Engineer: What is the target?

Analyst: It is the UPF0147 protein DRN63_01755, or possibly one domain of it. The site is a largely helical surface mixing hydrophobic and charged side chains, and the binder is a nanobody.

Engineer: The target sequence is: MVEVKELEEAIKNLSQILEDRTVPRNIKEAVERAKNALEDESKELKVRIDAAIHALEEVSNDPNMPIYTRTQIWSIVSLLESI

The starting nanobody is: QVQLQESGGGLVQPGGSLRLSCAASGFNFIILLMGWFRQAPGKEREFVAASDAGDGSTNYADSVKGRFTISTDNAKNTVYLQMNSLNSGDTAVYYCAAQVLEILSDGRRRVRTYWGQGTQVTVSS

In silico complex, binder last:
């Protein structure tokens, strides 16, 4: 599989959300699923990206997500869609 | 489907101001978040500003805080970006974006991000 800079940046950005103590647990669970999907080298890149976007979008209508986390996730989805 | 239409870009001198507008239209959707991203040549698309449709809270990229103000007219599904004190680093294509909750024909709900076509902002030296 060819790795792209955008994929590496997305994984880095997801990890930063996981390290942020202010982010609610259910949101971290979705972010972890997205990161795990991107890191699953047994699947094609498009499949990895689609799974990650799906996980992030599942949590995106949560009214308890802080605005700063919503925009971080939104930026990651934007980055993934560019690949 | 949701369609986004930006307007208000153009050429401006350093220190000047512009106001961007973006209107959302379509069927069977609820806006969760509206905002702006930008992309300069050779760079990744970057977040600029967003407004939460539910509680009105806002967030800005550090590079634009204090200079840009996002606002909304929920009755028109329209978001605005007032850009003040512009400098050459603000030159980019500005994309309107909306995160929406779509209600599918079978009753399922899905979150999607939609993008406008972009509007050019150029800050001349």
């Amino acid at each position: 599989m060819v790795e792209v800079k955008e994929l590496e940046e997305a994984i880095k950005n997801l990890s930063q959300i996981l390290e942020d103590r202010t982010v609610p647990r259910n949101i971290k669970e979705a972010v972890e699923r997205a990161k795990n999907a991107l890191e699953d080298e047994s699947k094609e890149l498009k499949v990895r990206i689609d799974a990650a976007i799906h996980a992030l979008e599942e949590v995106s209508n949560d009214p308890n997500m802080p605005i700063y986390t919503r925009t971080q996730i939104w930026s990651i989805v934007s980055l993934l869609e560019s690949i | 489907q949701v369609q986004l239409q930006e307007s208000g870009g153009g050429l401006v001198q350093p220190g000047g101001s512009l106001r961007l507008s973006c209107a959302a239209s379509g069927f069977n959707f609820i806006i969760l978040l509206m905002g702006w991203f930008r992309q300069a040549p050779g760079k990744e698309r970057e977040f600029v500003a967003a407004s939460d449709a539910g509680d009105g809270s806002t967030n800005y990229a550090d590079s634009v805080k204090g200079r840009f103000t996002i606002s909304t007219d929920n009755a028109k599904n329209t978001v605005y970006l007032q850009m003040n004190s512009l400098n050459s680093g603000d030159t980019a294509v500005y994309y309107c974006a909306a995160q929406v909750l779509e209600i599918l024909s079978d009753g399922r709900r899905r979150v999607r991000t939609y993008w406008g076509q972009g509007t050019q902002v150029t800050v001349s030296s």

How do they meet?

Analyst: Every structure and outcome here is a model's prediction, with nothing measured at the bench. Numbering is sequential along each chain, without an antibody scheme. Binder residues L33, F37, A50, A97, Q99 and T113 gather around target W74. Binder D52 forms a salt bridge with target R70, while binder F47 and N59 meet target T71. Each trial mutates the baseline, the best design so far.

Engineer: The first trial is D52Q, in CDR2. What happens?

Analyst: Predicted binding is about the same. The salt bridge to target R70 becomes a hydrogen bond, and binder L32 loses contact with target N61. A neutral polar partner seems enough for this arginine. The baseline keeps D52.

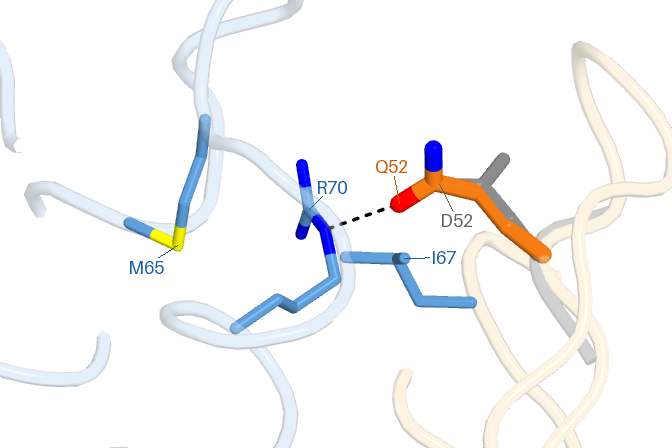
D52Q near target M65, I67 and R70, with the old side chain gray, the new one orange and target residues blue. Only one of the repeated predictions is pictured each time, with dashes for its possible hydrogen bonds; some don't hold up in repeat predictions, and the text doesn't count them.

Engineer: What about G35F, in CDR1?

Analyst: It is predicted to impair binding severely. The glycine only grazes target W74, and with phenylalanine the model cannot place the binder reliably. There may be no room for a ring beside the tryptophan.

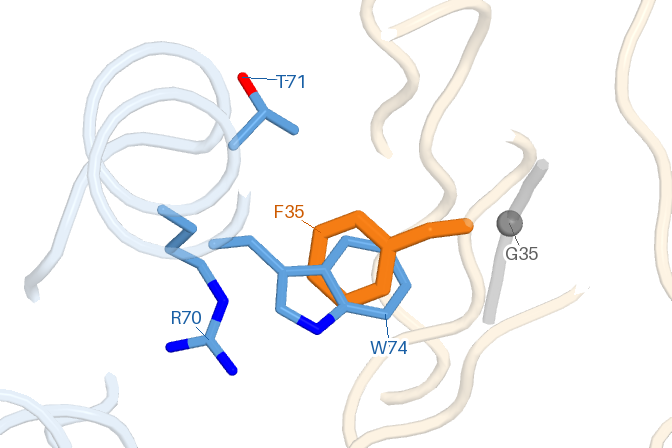
G35F overlaid on the earlier pose, with target R70, T71 and W74.

Engineer: And T58G, in CDR2?

Analyst: That variant is far less likely to bind, by the model, and has no dependable pose. The threonine's faint contact with target I67 hardly explains this. Glycine may loosen the strand carrying binder S57 and N59, which both touch that isoleucine.

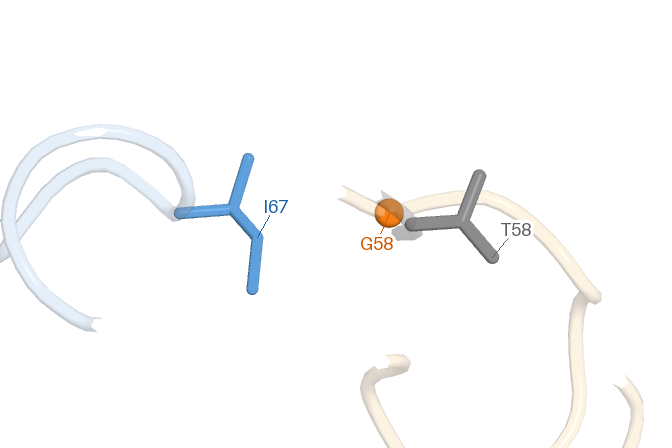
T58G overlaid on the earlier pose, with target I67.

Engineer: How does V111I, in CDR3, fare?

Analyst: It is expected to make little difference. Valine rests against target N61, and isoleucine against target S60. Binder F37 picks up target S78, while binder N59 lets go of target I67. These exchanges appear to cancel, and the baseline stays.

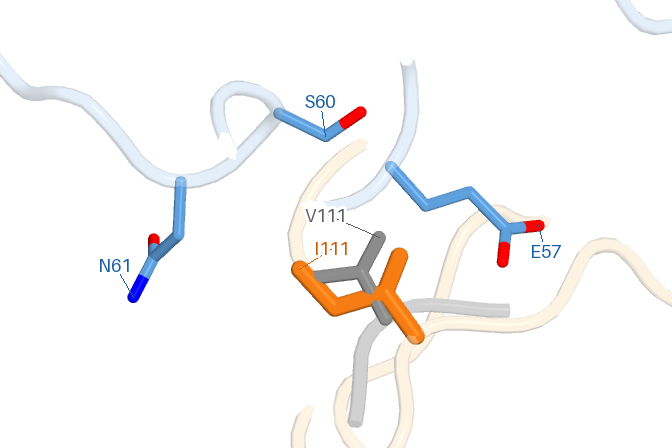
V111I with target E57, S60 and N61.

Engineer: What does A50S do in CDR2?

Analyst: Predicted binding is much weaker. Alanine's methyl group sits against target W74, and with serine no convincing arrangement emerges. A hydroxyl may be costly to bury beside the ring, since it must give up its water.

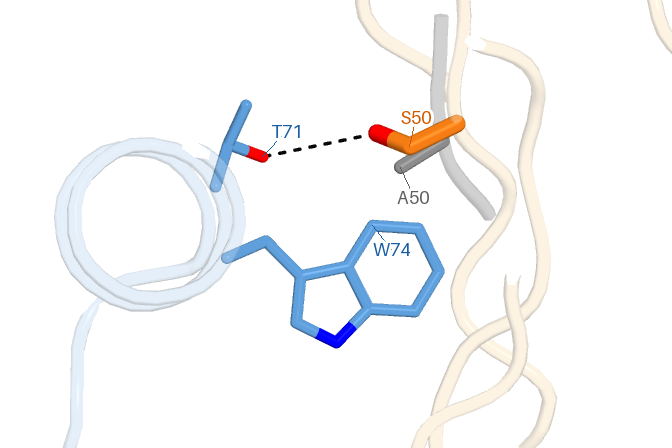
A50S with target T71 and W74.

Engineer: How about Q99L, in CDR3?

Analyst: It is predicted to improve binding. Glutamine touches target W74 and hydrogen-bonds to target R70; leucine keeps only the tryptophan contact. Binder T113 gains hydrogen bonds to target E57, including through the backbone. Binder F37 reaches target S78, while binder L32 leaves target N61. A nonpolar neighbor for the ring, together with these shifts, probably outweighs the lost bond. Q99L joins the baseline.

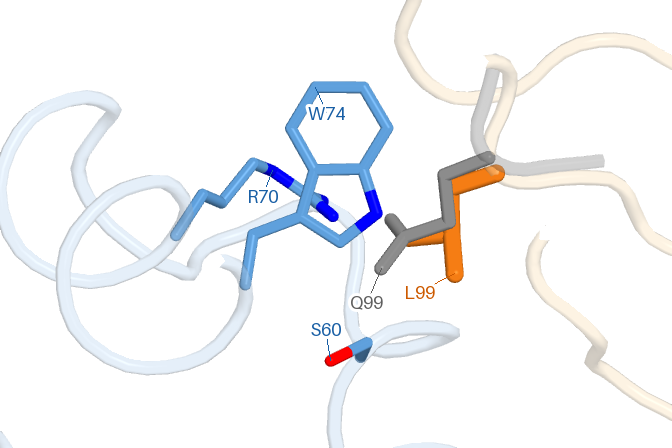
Q99L with target S60, R70 and W74.

Engineer: What comes of T113Y, also in CDR3?

Analyst: It is expected to hurt. Threonine hydrogen-bonds to target E57 and W74. Tyrosine gives up those bonds, lying against both residues and target V77 and bonding to target S60 instead. Binder R112 gains a salt bridge to target E57, but binder L99 loses target W74. The bulky ring seems to disturb a close fit.

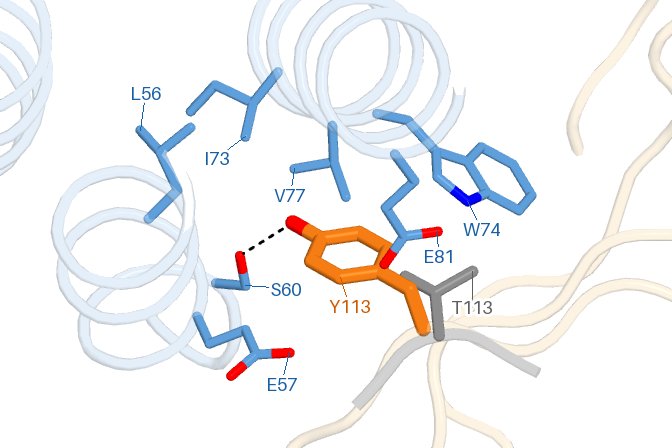
T113Y with target L56, E57, S60, W74, V77 and E81.

Engineer: And T113D at the same position?

Analyst: Predicted binding is far weaker, and the pose becomes uncertain. Aspartate lacks threonine's hydroxyl and methyl, and would bring negative charge near target E57 and E81. Repulsion and lost packing against target W74 could both contribute.

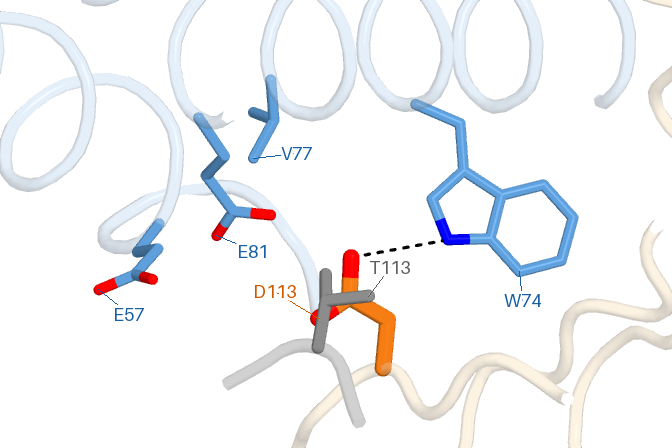
T113D with target E57, W74, V77 and E81.

Engineer: What is the effect of R110S, in CDR3?

Analyst: By the model, it is about as likely to bind as the baseline. Neither arginine nor serine holds a lasting contact with the target, which probably explains the tolerance. Binder L32 regains target N61, but the mutation is not carried forward.

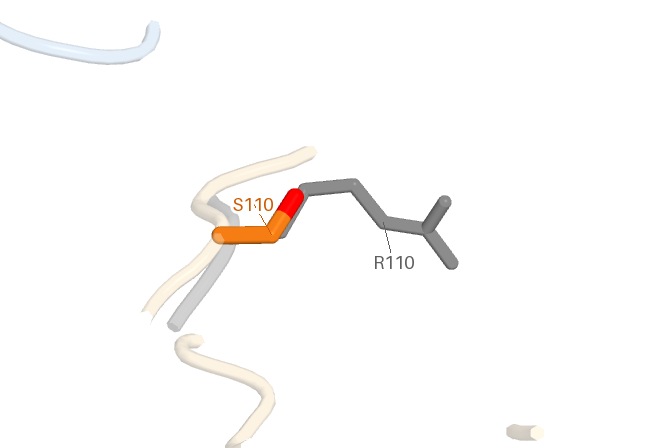
R110S, with no target residue close enough to be drawn.

Engineer: What about V111L, next door?

Analyst: It is predicted to improve binding greatly. In the baseline, valine touches target E57 and N61; leucine lies across target L56, E57 and S60. Branching farther from the backbone than valine or isoleucine, it may be better shaped to reach the hydrophobic L56.

Other contacts shift too. Binder L32 meets target S60, binder L101 meets target E57, and binder T113 now hydrogen-bonds to target E81 in place of E57. Binder F37 loses target S75 and S78, and binder E44 is no longer close to the like-charged target E6. The gain may reflect this whole resettling. The baseline now carries Q99L and V111L.

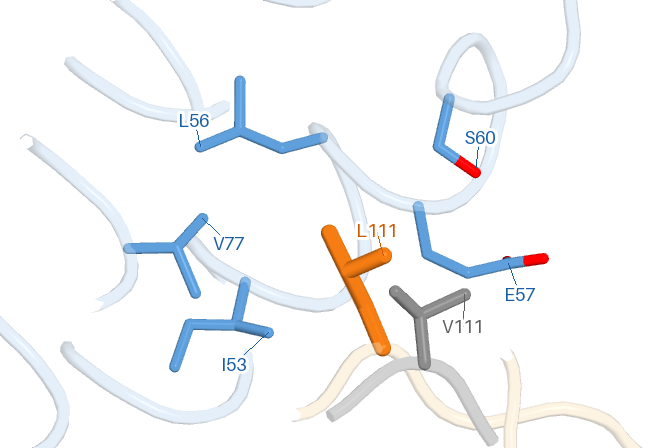
V111L, with the old binder overlaid on the new pose, near target I53, L56, E57, S60 and V77.

Engineer: Back in CDR1, what does G35P do?

Analyst: It is expected to hurt badly. Proline makes fuller contact with target W74 than glycine does, but binder L33 and A50 both lose the ring, with L33 shifting toward target I67 and T71. As with phenylalanine, added bulk may crowd the site, and proline could also distort the strand.

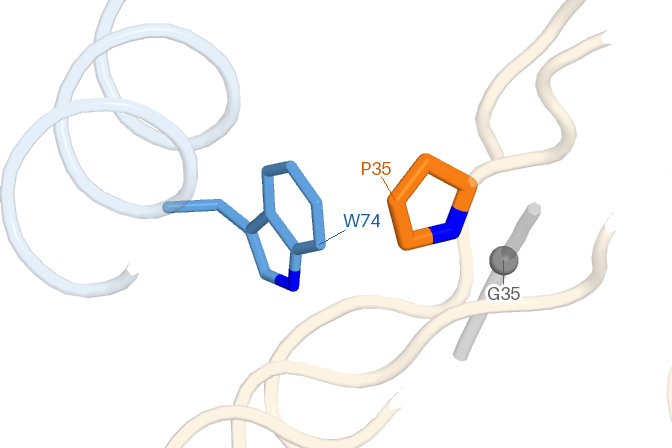
G35P with target W74.

Engineer: How does L33K fare in the same CDR?

Analyst: The variant is much less likely to bind, by the model, which settles on no clear pose. Leucine nestles against target R70 and W74. Lysine would replace that compact hydrophobic shape with a flexible chain whose positive charge may repel the arginine.

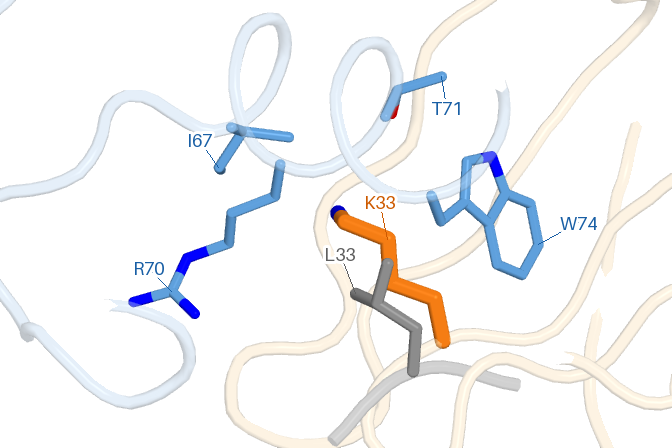
L33K with target I67, R70, T71 and W74.

Engineer: And R112N, in CDR3?

Analyst: Predicted binding is much weaker. Both side chains merely brush target E81. Binder L111 gains a backbone hydrogen bond to target E57, while binder L101 loses its contact there. These small changes do not explain so large a drop.

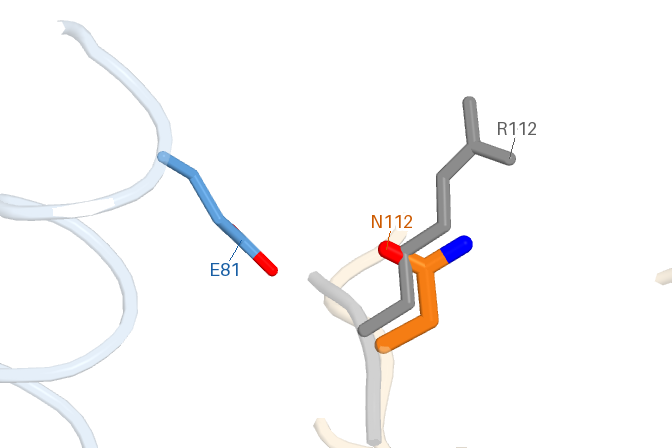
R112N with target E81.

Engineer: What happens with L33W?

Analyst: It is predicted to impair binding sharply. Tryptophan keeps leucine's contacts with target R70 and W74 and adds target I67, while binder L32 loses target S60. The contacts leave the cause unclear, but with the lysine result, this suggests that leucine's size and shape matter as well as its hydrophobicity.

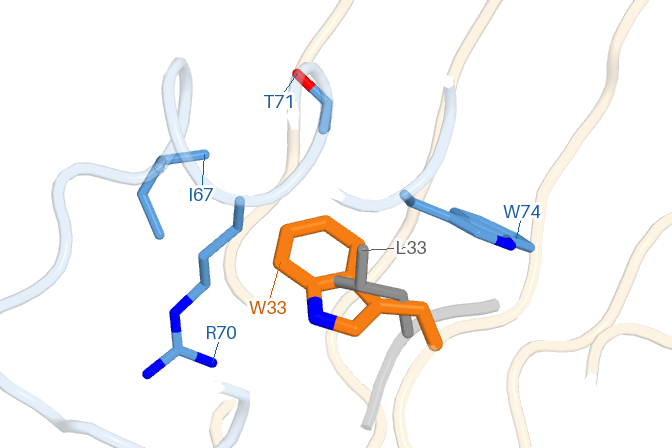
L33W with target I67, R70, T71 and W74.

Engineer: What about R112H?

Analyst: Predicted binding is essentially unchanged. Histidine hydrogen-bonds to target E81, which arginine scarcely reaches. Since histidine is usually neutral, lost charge alone seems a poor explanation for the asparagine result. The baseline keeps R112.

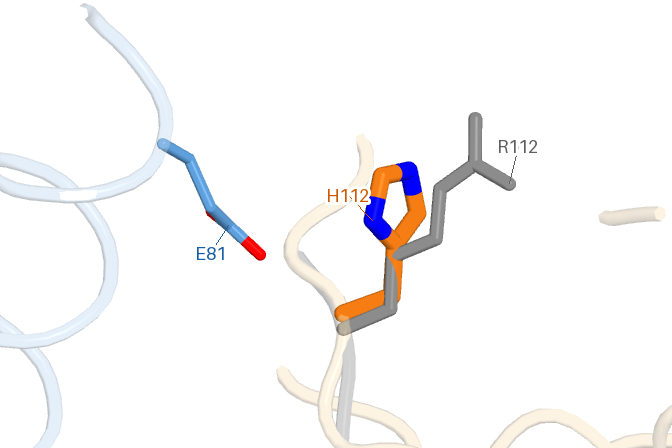
R112H with target E81.

Engineer: How does A50S behave on the current baseline?

Analyst: It is again expected to hurt greatly. This time there is a pose, in which serine keeps alanine's contact with target W74 and adds a hydrogen bond to target T71. That bond apparently fails to repay the cost of placing a polar group beside the ring.

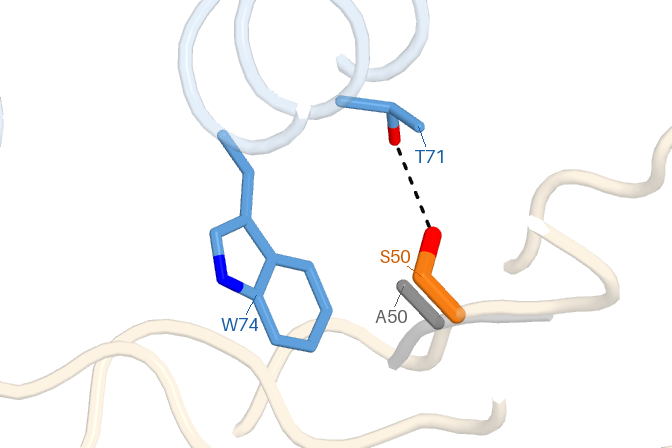
A50S with target T71 and W74.

Engineer: What does T113S do?

Analyst: It makes the binder far less likely to bind, by the model. Serine retains the hydrogen bonds to target E81 but loses both threonine's packing and its hydrogen bond with target W74. Binder L33 gains target T71. Threonine's methyl probably fills space by the ring and orients the hydroxyl, a combination that serine, aspartate and tyrosine all lack.

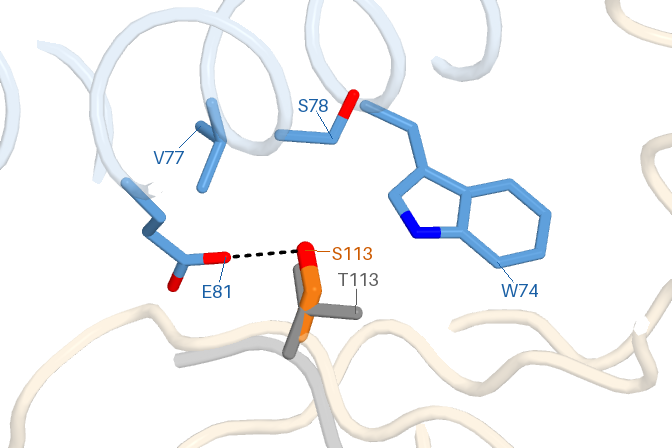
T113S with target W74, V77, S78 and E81.

Engineer: And L111R?

Analyst: Predicted binding is far weaker. Arginine still touches target S60 and hydrogen-bonds to it and to target N61, but it gives up leucine's contacts with target L56 and E57. Binder L32 and L101 lose their contacts, and binder T113 loses its backbone bond to target E81. Polar bonds seem a poor substitute for leucine's fit, even on this acidic surface.

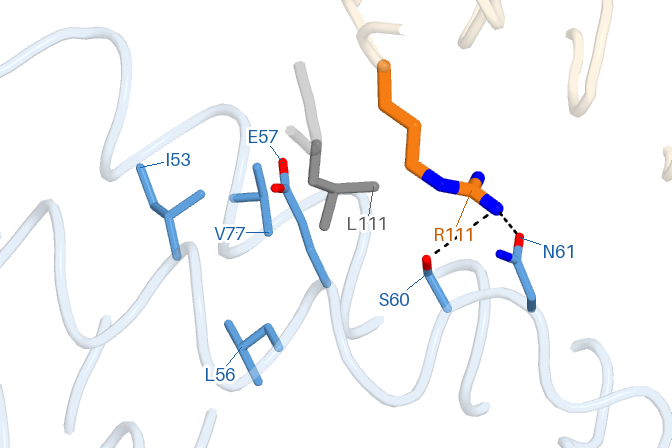
L111R with target I53, L56, E57, S60, N61 and V77.

Engineer: Which design comes out best overall?

Analyst: The one carrying Q99L and V111L. Its predicted binding is much stronger than the starting nanobody's, and the model is confident in its interface.

Its sequence is: QVQLQESGGGLVQPGGSLRLSCAASGFNFIILLMGWFRQAPGKEREFVAASDAGDGSTNYADSVKGRFTISTDNAKNTVYLQMNSLNSGDTAVYYCAALVLEILSDGRRRLRTYWGQGTQVTVSS

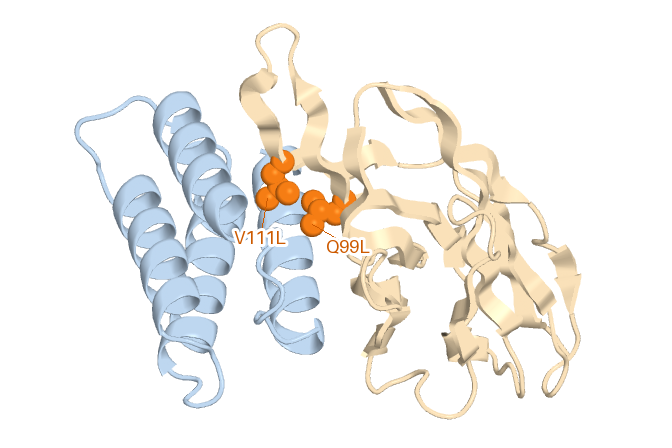
The whole final complex, with the target pale blue, the binder pale orange and side chains that differ from the start as orange spheres.

Engineer: So what does this target want from a binder?

Analyst: The predictions favor a snug, mostly nonpolar enclosure for target W74, formed by binder L33, F37, A50, A97, L99 and T113. They prefer leucine at binder positions 33 and 99, alanine at 50 and glycine at 35. At 113 they favor threonine, which fits against the ring while hydrogen-bonding to target W74 and E81.

A second patch, target L56, E57 and S60, is best served by leucine at binder position 111, ahead of valine, isoleucine and arginine. Around the edge, target R70 accepts aspartate or glutamine at binder position 52, position 110 tolerates serine, and 112 takes arginine or histidine.

The predictions argue against extra bulk at binder positions 33, 35 and 113, a hydroxyl at 50, positive charge at 33 or 111, and aspartate or serine at 113. They also disfavor glycine at 58 and asparagine at 112, although those positions hardly touch the target. Overall, they favor nonpolar side chains of the right shape over added hydrogen bonds.